# Shaping a nanobody against a helicase loader/inhibitor

The target is a replicative helicase loader/inhibitor from Bacillota, or possibly one domain of it. The site spans several helical stretches and their connecting loops.

Target sequence: MTNEQCQKMLDIIVGVYPSFLNGRDPKIVFRAWYRYLKDSDYEDTMKNLDKWIEENTYPPTIRDIKPWDPYAGLRKQ

Starting nanobody sequence: EVQLVESGGGLVQPGGSLRLSCAASGVTSDYSGMGWFRQAPGKGREFVATHERRGNTYRTNYADSVKGRFTISRDNAGNSVYLQMNSLRAEDTAVYYCLFDPDIGGSLPESNQYWGQGTQVTVSS

Numbering runs sequentially along each chain, without an antibody scheme. The site includes the target's loop residues Trp68 and Pro70, the hydrophobic Tyr71 and Leu74, and charged residues such as Lys47, Arg63 and Asp64.

All structures here are computed, and each variant's effect is inferred from its predicted interface, not measured. Each variant is made from the running best, initially the starting nanobody, and its substitutions carry forward only if it improves on that design.

## 1. T57G and Q113E

What happens with T57G in CDR2 and Q113E in CDR3?

Result: The variant is predicted to bind more weakly. Glycine removes the side chain that rests against target Lys51 and hydrogen-bonds to target Glu55 and Asn56. Binder Gln113 bonds to the target backbone at Asp69 and Gly73, and glutamate lacks its donor group. Either loss may matter, but no reliable pose emerges.

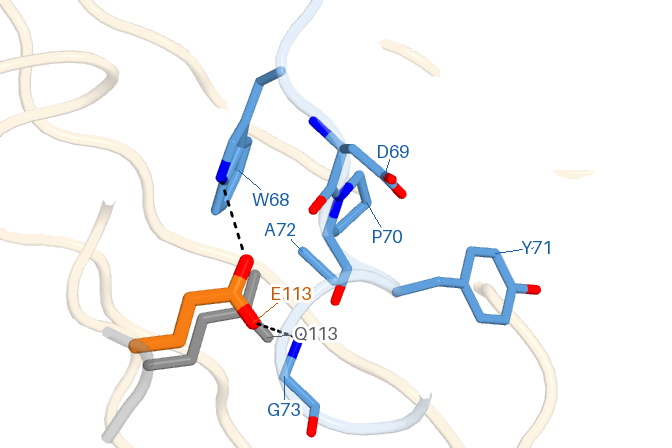
Q113E is shown with the old side chain gray, the new one orange, and target residues including Asp69 and Gly73 blue. Throughout, dashed lines are the polar contacts of just the one model drawn; a bond that most other predictions lack is treated as absent in the text.

## 2. R54G and L99F

How does the nanobody fare with R54G in CDR2 and L99F in CDR3?

Result: The pair is predicted to diminish binding greatly. Glycine cannot reproduce binder Arg54's hydrogen bonds to the target backbone at Arg63 and Lys66. Phenylalanine may be too bulky where leucine meets target Trp68 and Pro70, though the new contacts are uncertain.

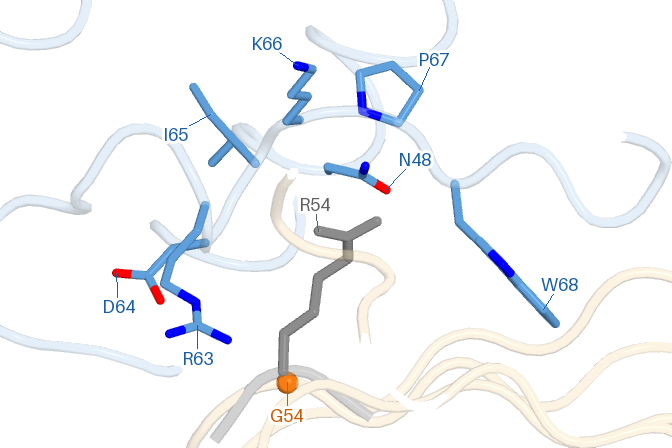
R54G, overlaid on the earlier pose, appears with target Arg63, Lys66 and Trp68.

## 3. Y31K and T50K

What do two lysines, Y31K in CDR1 and T50K in CDR2, do?

Result: This design is predicted to bind far more weakly, and it cannot be placed reliably. Binder Tyr31 lies against target Arg63 and Asp64, bonding to the latter, while binder Thr50 meets target Trp68 and Pro70. Lysines could bring charge repulsion at the first spot and a buried charge at the second.

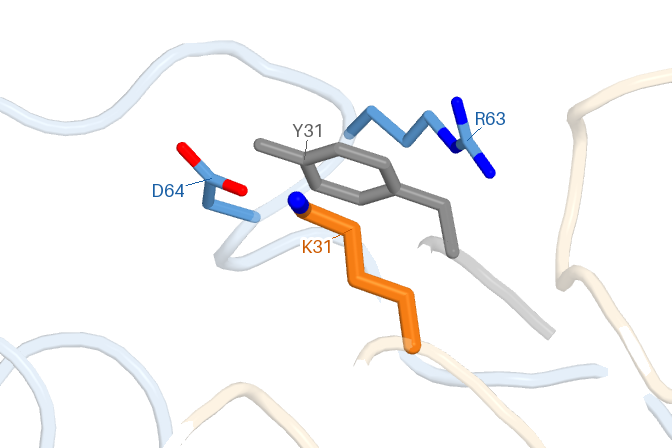
Y31K is drawn beside target Arg63 and Asp64.

## 4. G33P and G105A

What follows from G33P in CDR1 and G105A in CDR3?

Result: Much weaker binding is predicted, with no dependable pose. Binder Gly33 only grazes target Trp68, and binder Gly105 brushes target Arg63 and Lys66. Such light contacts explain little; the loops may need backbone shapes that glycine allows.

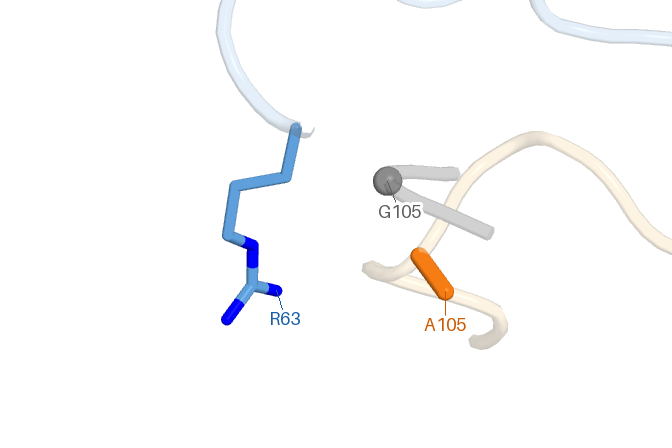
G105A is superimposed on the earlier pose near target Arg63.

## 5. G33Y and Y58W

How do G33Y in CDR1 and Y58W in CDR2 affect binding?

Result: They are predicted to diminish it sharply. Tyrosine may not fit where binder Gly33 approaches target Trp68, and tryptophan enlarges a side chain that only skims target Lys51 and Glu55. The modelled complex is too uncertain to confirm crowding.

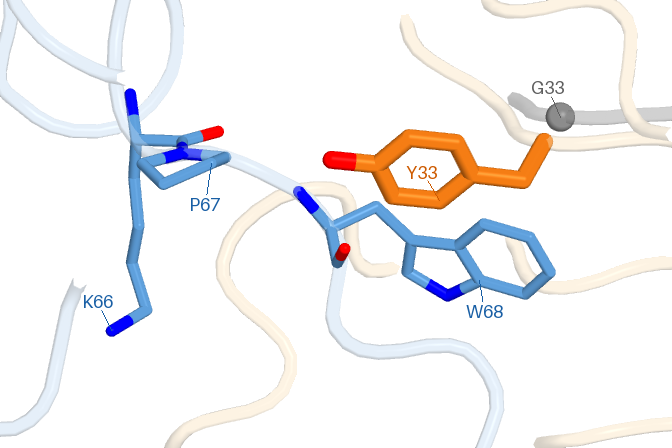
G33Y appears with target Lys66, Pro67 and Trp68.

## 6. R54Y and R59T

What is the effect of R54Y and R59T, both in CDR2?

Result: The variant is predicted to bind more tightly and becomes the running best. Binder Tyr54 gives up arginine's bonds to the target backbone at Arg63 and Lys66. It instead lies against target Asn48 and Asp64, hydrogen-bonding to Asn48 and the Trp68 backbone.

Binder Thr59 keeps the bond to target Asn48 while removing a positive charge beside target Lys47. That lysine gains hydrogen bonds with the binder's Thr60 backbone and Asn61, although binder Thr57 loses its bond to target Glu55. Both ring packing and relief of repulsion plausibly help, but their shares cannot be separated.

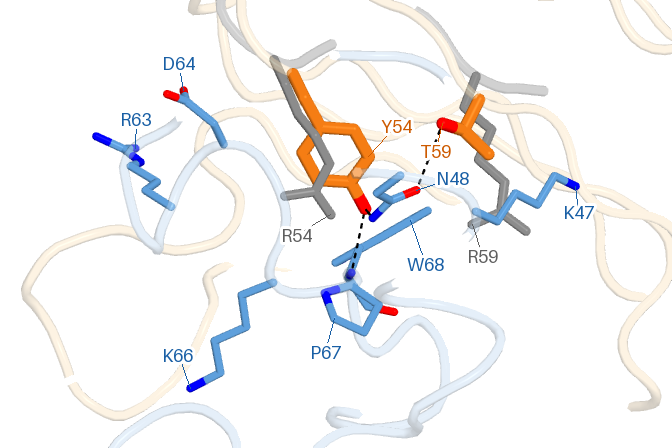
R54Y and R59T are shown with target Lys47, Asn48, Asp64 and Trp68.

## 7. I104Y and G106Y

What do I104Y and G106Y do in CDR3?

Result: Together they are predicted to boost binding, and both join the running best. Like isoleucine, binder Tyr104 rests on target Trp68 and bonds through its backbone to target Arg63. Binder Tyr106 only brushes target Tyr36, Ile62, Arg63 and Lys66.

Elsewhere, binder Tyr54 gains contact with target Pro67, and binder Pro109 and Glu110 with target Ala72. An aromatic partner may suit the tryptophan, or the loops may settle more snugly; neither substitution can take sole credit.

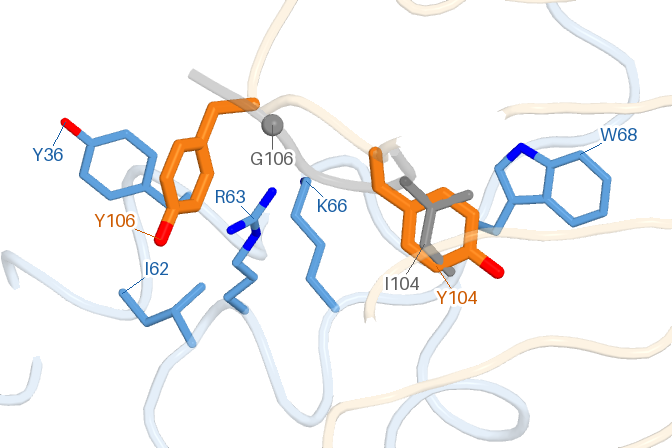
I104Y and G106Y appear among target Tyr36, Ile62, Arg63, Lys66 and Trp68.

## 8. Y54R and L99Y

How does Y54R in CDR2 combine with L99Y in CDR3?

Result: The combination is predicted to bind far more weakly than the running best. It removes the ring that meets target Asn48, Asp64 and Pro67, and puts a larger, more polar group where binder Leu99 contacts target Trp68 and Pro70. Without a trustworthy pose, both remain suspects.

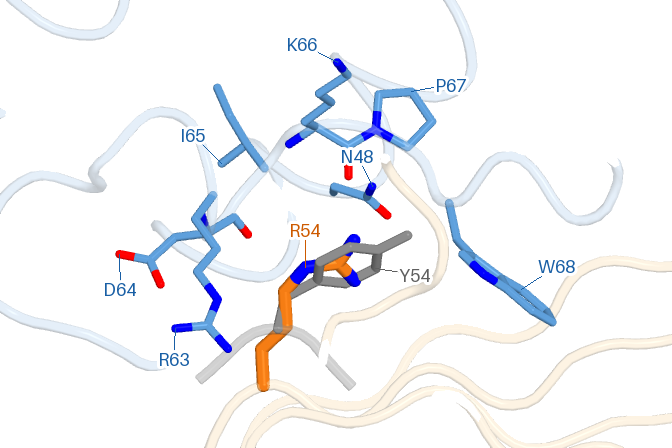
Y54R is drawn with target Asn48, Asp64, Pro67 and Trp68.

## 9. Y106S and Q113V

What comes of Y106S and Q113V in CDR3?

Result: These substitutions are predicted to diminish binding substantially, leaving the nanobody's placement unresolved. Valine has no amide to replace binder Gln113's bonds to the target backbone at Asp69 and Gly73. Serine removes a ring that makes little contact but might support the loop.

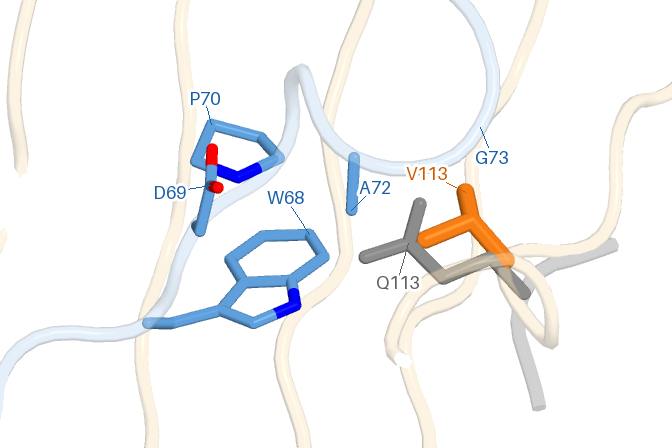
Q113V, laid over the earlier pose, is shown near target Asp69 and Gly73.

## 10. G33L and E52I

How does binding respond to G33L in CDR1 and E52I in CDR2?

Result: It is predicted to weaken greatly. Binder Glu52 lies against target Trp68, which binder Gly33 just reaches. Branched hydrophobic side chains may fit poorly here despite the nearby ring, though no reliable model shows how.

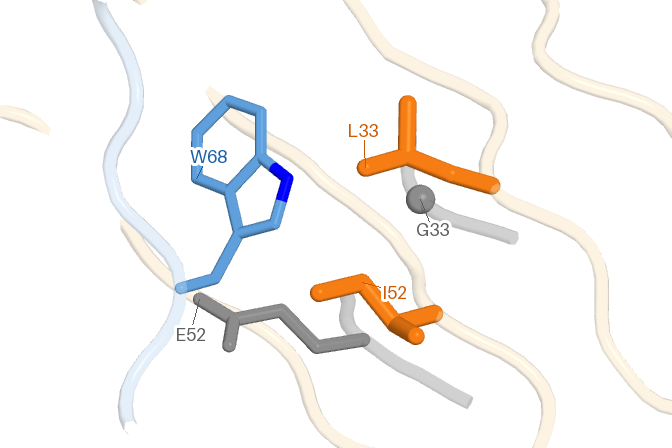
E52I and G33L appear beside target Trp68.

## 11. Y54R and Y104V

What happens when Y54R in CDR2 accompanies Y104V in CDR3?

Result: The nanobody is predicted to bind much more weakly. Binder Arg54 returns to the target backbone at Arg63 and Lys66, forfeiting tyrosine's contacts. Binder Val104 still touches target Trp68 but loses the backbone bond to Arg63. Binder Thr57 trades packing for hydrogen bonds to target Glu55 and Asn56, apparently without compensating.

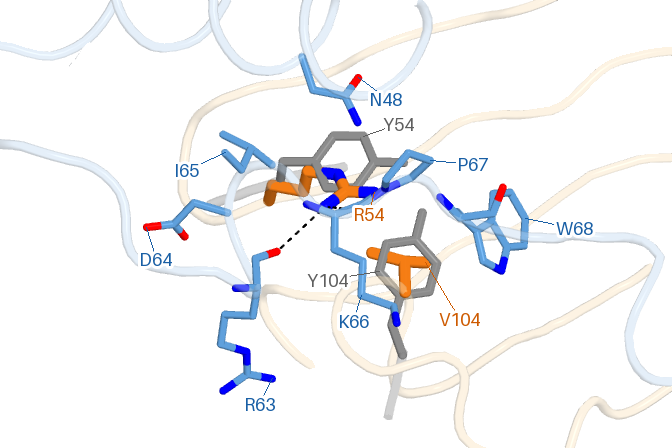
Y54R and Y104V are shown with target Asn48, Arg63, Lys66 and Trp68.

## 12. Y54L and N56E

What do Y54L and N56E do in CDR2?

Result: They are predicted to diminish binding severely, and the pose is uncertain. Leucine lacks the hydroxyl available for binder Tyr54's bonds to target Asn48 and the Trp68 backbone. Glutamate may also disrupt the hydrogen bond between binder Asn56 and the target's own Asn56.

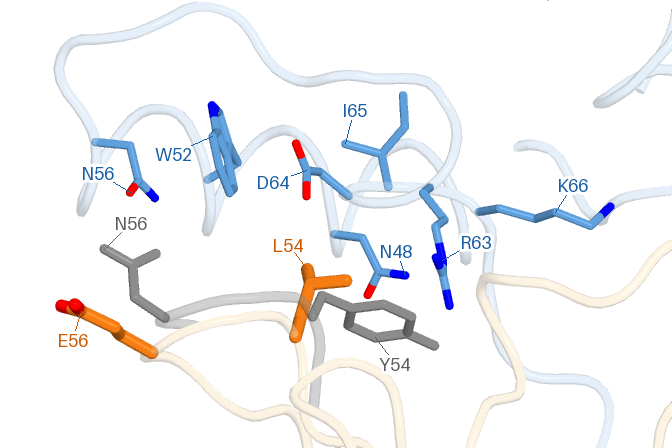
Y54L and N56E are drawn with target Asn48, Trp52, Asn56 and Asp64.

## 13. L99F and Q113Y

How does CDR3 take L99F and Q113Y?

Result: This variant is predicted to bind far more weakly, with no convincing placement. Phenylalanine may crowd target Trp68 and Pro70, consistent with the earlier variants carrying rings at binder position 99. Tyrosine probably cannot reproduce glutamine's bonds to the target backbone at Asp69 and Gly73.

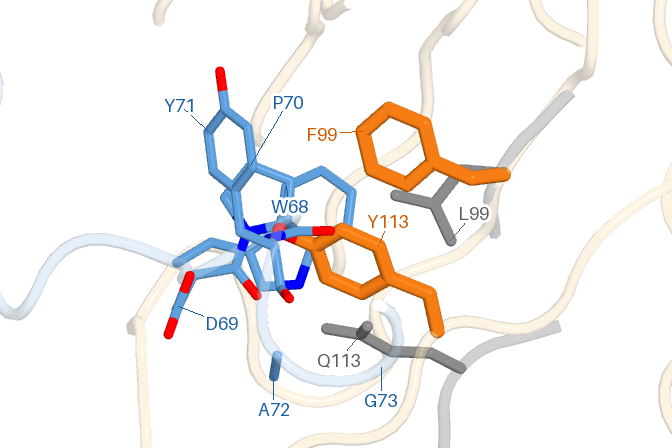
Q113Y and L99F are overlaid on the earlier pose beside target Trp68, Asp69, Pro70 and Gly73.

## 14. D101Q and Y104R

What is the effect of D101Q and Y104R in CDR3?

Result: A large drop in binding is predicted. Binder Gln101 preserves aspartate's packing and hydrogen bond with target Trp68. Binder Arg104 also touches that ring but loses the backbone bond to target Arg63, and binder Gln113 loses its bond to target Asp69. A more positive loop may also be unwelcome near target Arg63 and Lys66.

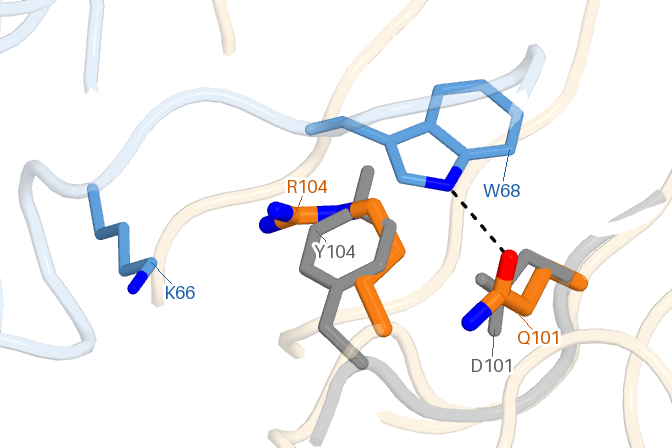
Y104R and D101Q appear with target Lys66 and Trp68.

## 15. Y31K and Y104T

What follows from Y31K in CDR1 and Y104T in CDR3?

Result: The design is predicted to bind much more weakly, and its pose shifts. Binder Lys31 keeps contact with target Arg63 but not Asp64. Binder Thr104 meets target Trp68 without the backbone bond to Arg63, and binder Tyr54 loses much of its hold. A new salt bridge from binder Asp30 to target Arg63 seems insufficient compensation.

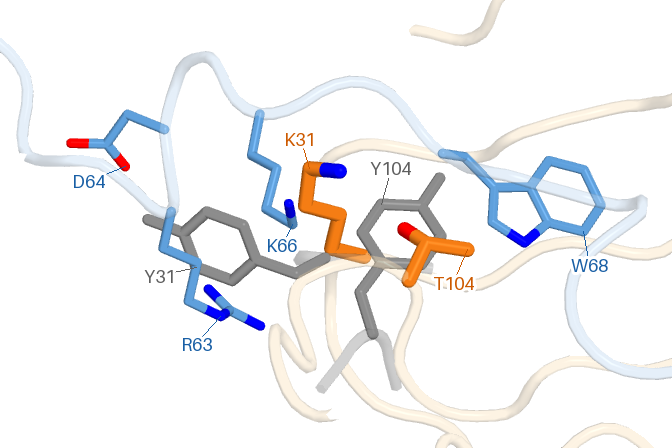
Y31K and Y104T are shown with target Arg63, Asp64, Lys66 and Trp68.

## 16. Y58L and Y104Q

How do Y58L in CDR2 and Y104Q in CDR3 fare?

Result: The pair is predicted to diminish binding greatly. Binder position 58 remains peripheral, near target Lys51. Binder Gln104 touches target Trp68 but loses the backbone bond to Arg63, while binder Thr57 loses its packing against target Trp52 and Glu55. These losses, or the missing rings, could contribute.

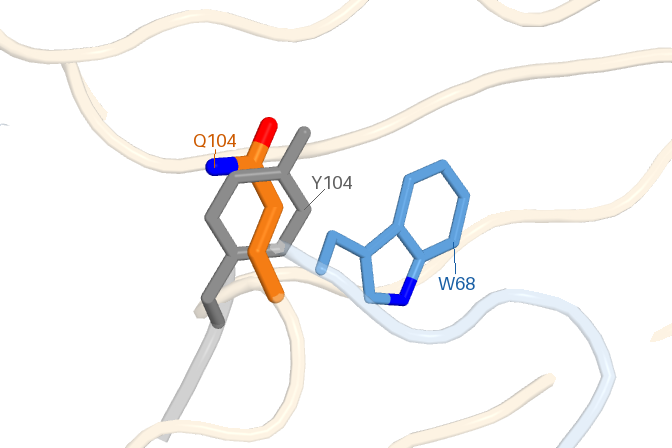
Y104Q is drawn next to target Trp68.

## 17. G33W and D103W

What happens with G33W in CDR1 and D103W in CDR3?

Result: Far weaker binding is predicted, and no dependable complex emerges. Replacing binder Asp103 removes its salt bridge with target Arg63. Tryptophan at binder position 33 may also crowd target Trp68 or distort CDR1.

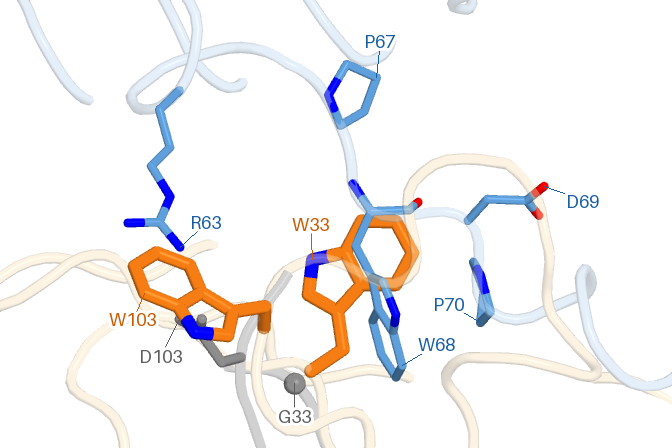
D103W and G33W, superimposed on the earlier pose, appear with target Arg63, Trp68 and Pro70.

## 18. Y54Q and Y104I

What do Y54Q in CDR2 and Y104I in CDR3 do?

Result: The variant is predicted to bind much more weakly. Binder Gln54 still bonds to target Asn48 and touches Asp64, but it loses Pro67 and swaps the backbone bond at Trp68 for bonds at Arg63 and Lys66. Binder Ile104 keeps tyrosine's contacts, while binder Thr59 loses packing against target Asn48 and Lys51. With so much retained, the contacts do not fully explain the drop.

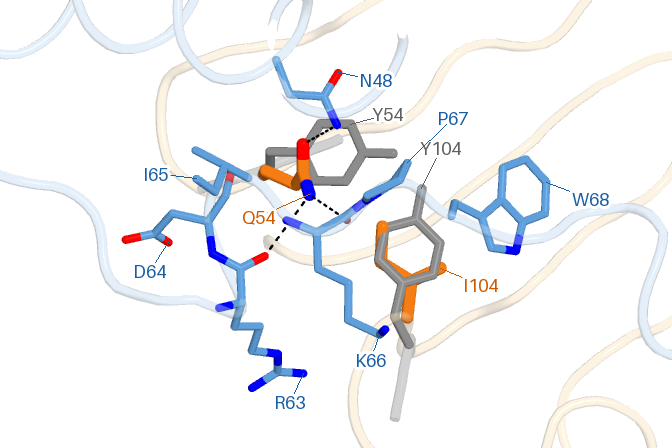
Y54Q and Y104I are shown with target Asn48, Arg63, Asp64 and Trp68.

## What this target wants

The overall best is variant 7, carrying R54Y, R59T, I104Y and G106Y. It is predicted to bind far more tightly than the starting nanobody, though confidence in its modelled interface is only moderate.

Final sequence: EVQLVESGGGLVQPGGSLRLSCAASGVTSDYSGMGWFRQAPGKGREFVATHERYGNTYTTNYADSVKGRFTISRDNAGNSVYLQMNSLRAEDTAVYYCLFDPDYGYSLPESNQYWGQGTQVTVSS

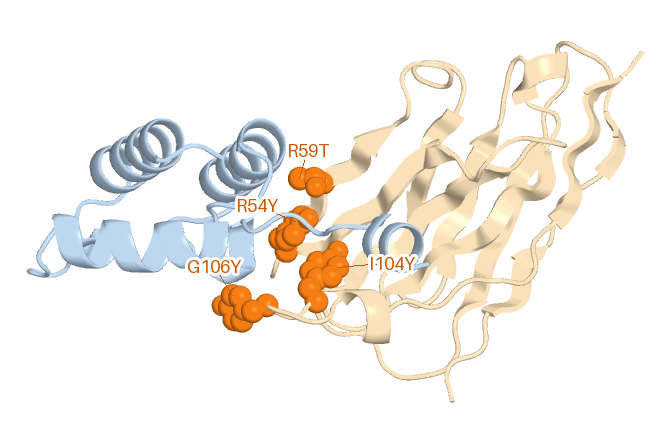
The whole final complex shows the target in pale blue, the binder in pale orange, and side chains that differ from the start as orange spheres.

The predictions favor a close fit around target Trp68, supplied by binder Thr50, Glu52, Leu99, Asp101 and an aromatic Tyr104. Binder framework residues Phe37, Arg45, Phe47 and Trp115 cover the hydrophobic patch formed by target Pro70, Tyr71 and Leu74.

Around this core, they favor tyrosines at binder positions 31 and 54, which combine packing with hydrogen bonding. They also favor an acid at binder position 103 for target Arg63, an amide at 113 for the target backbone, and a small, neutral, polar side chain at 59 beside target Lys47.

The predictions disfavor variants that replace binder Gly33, put rings at position 99, remove Tyr54 or Tyr104, or add positive charge near the target's basic residues. Because every variant pairs two substitutions, each of these single-position preferences remains an inference.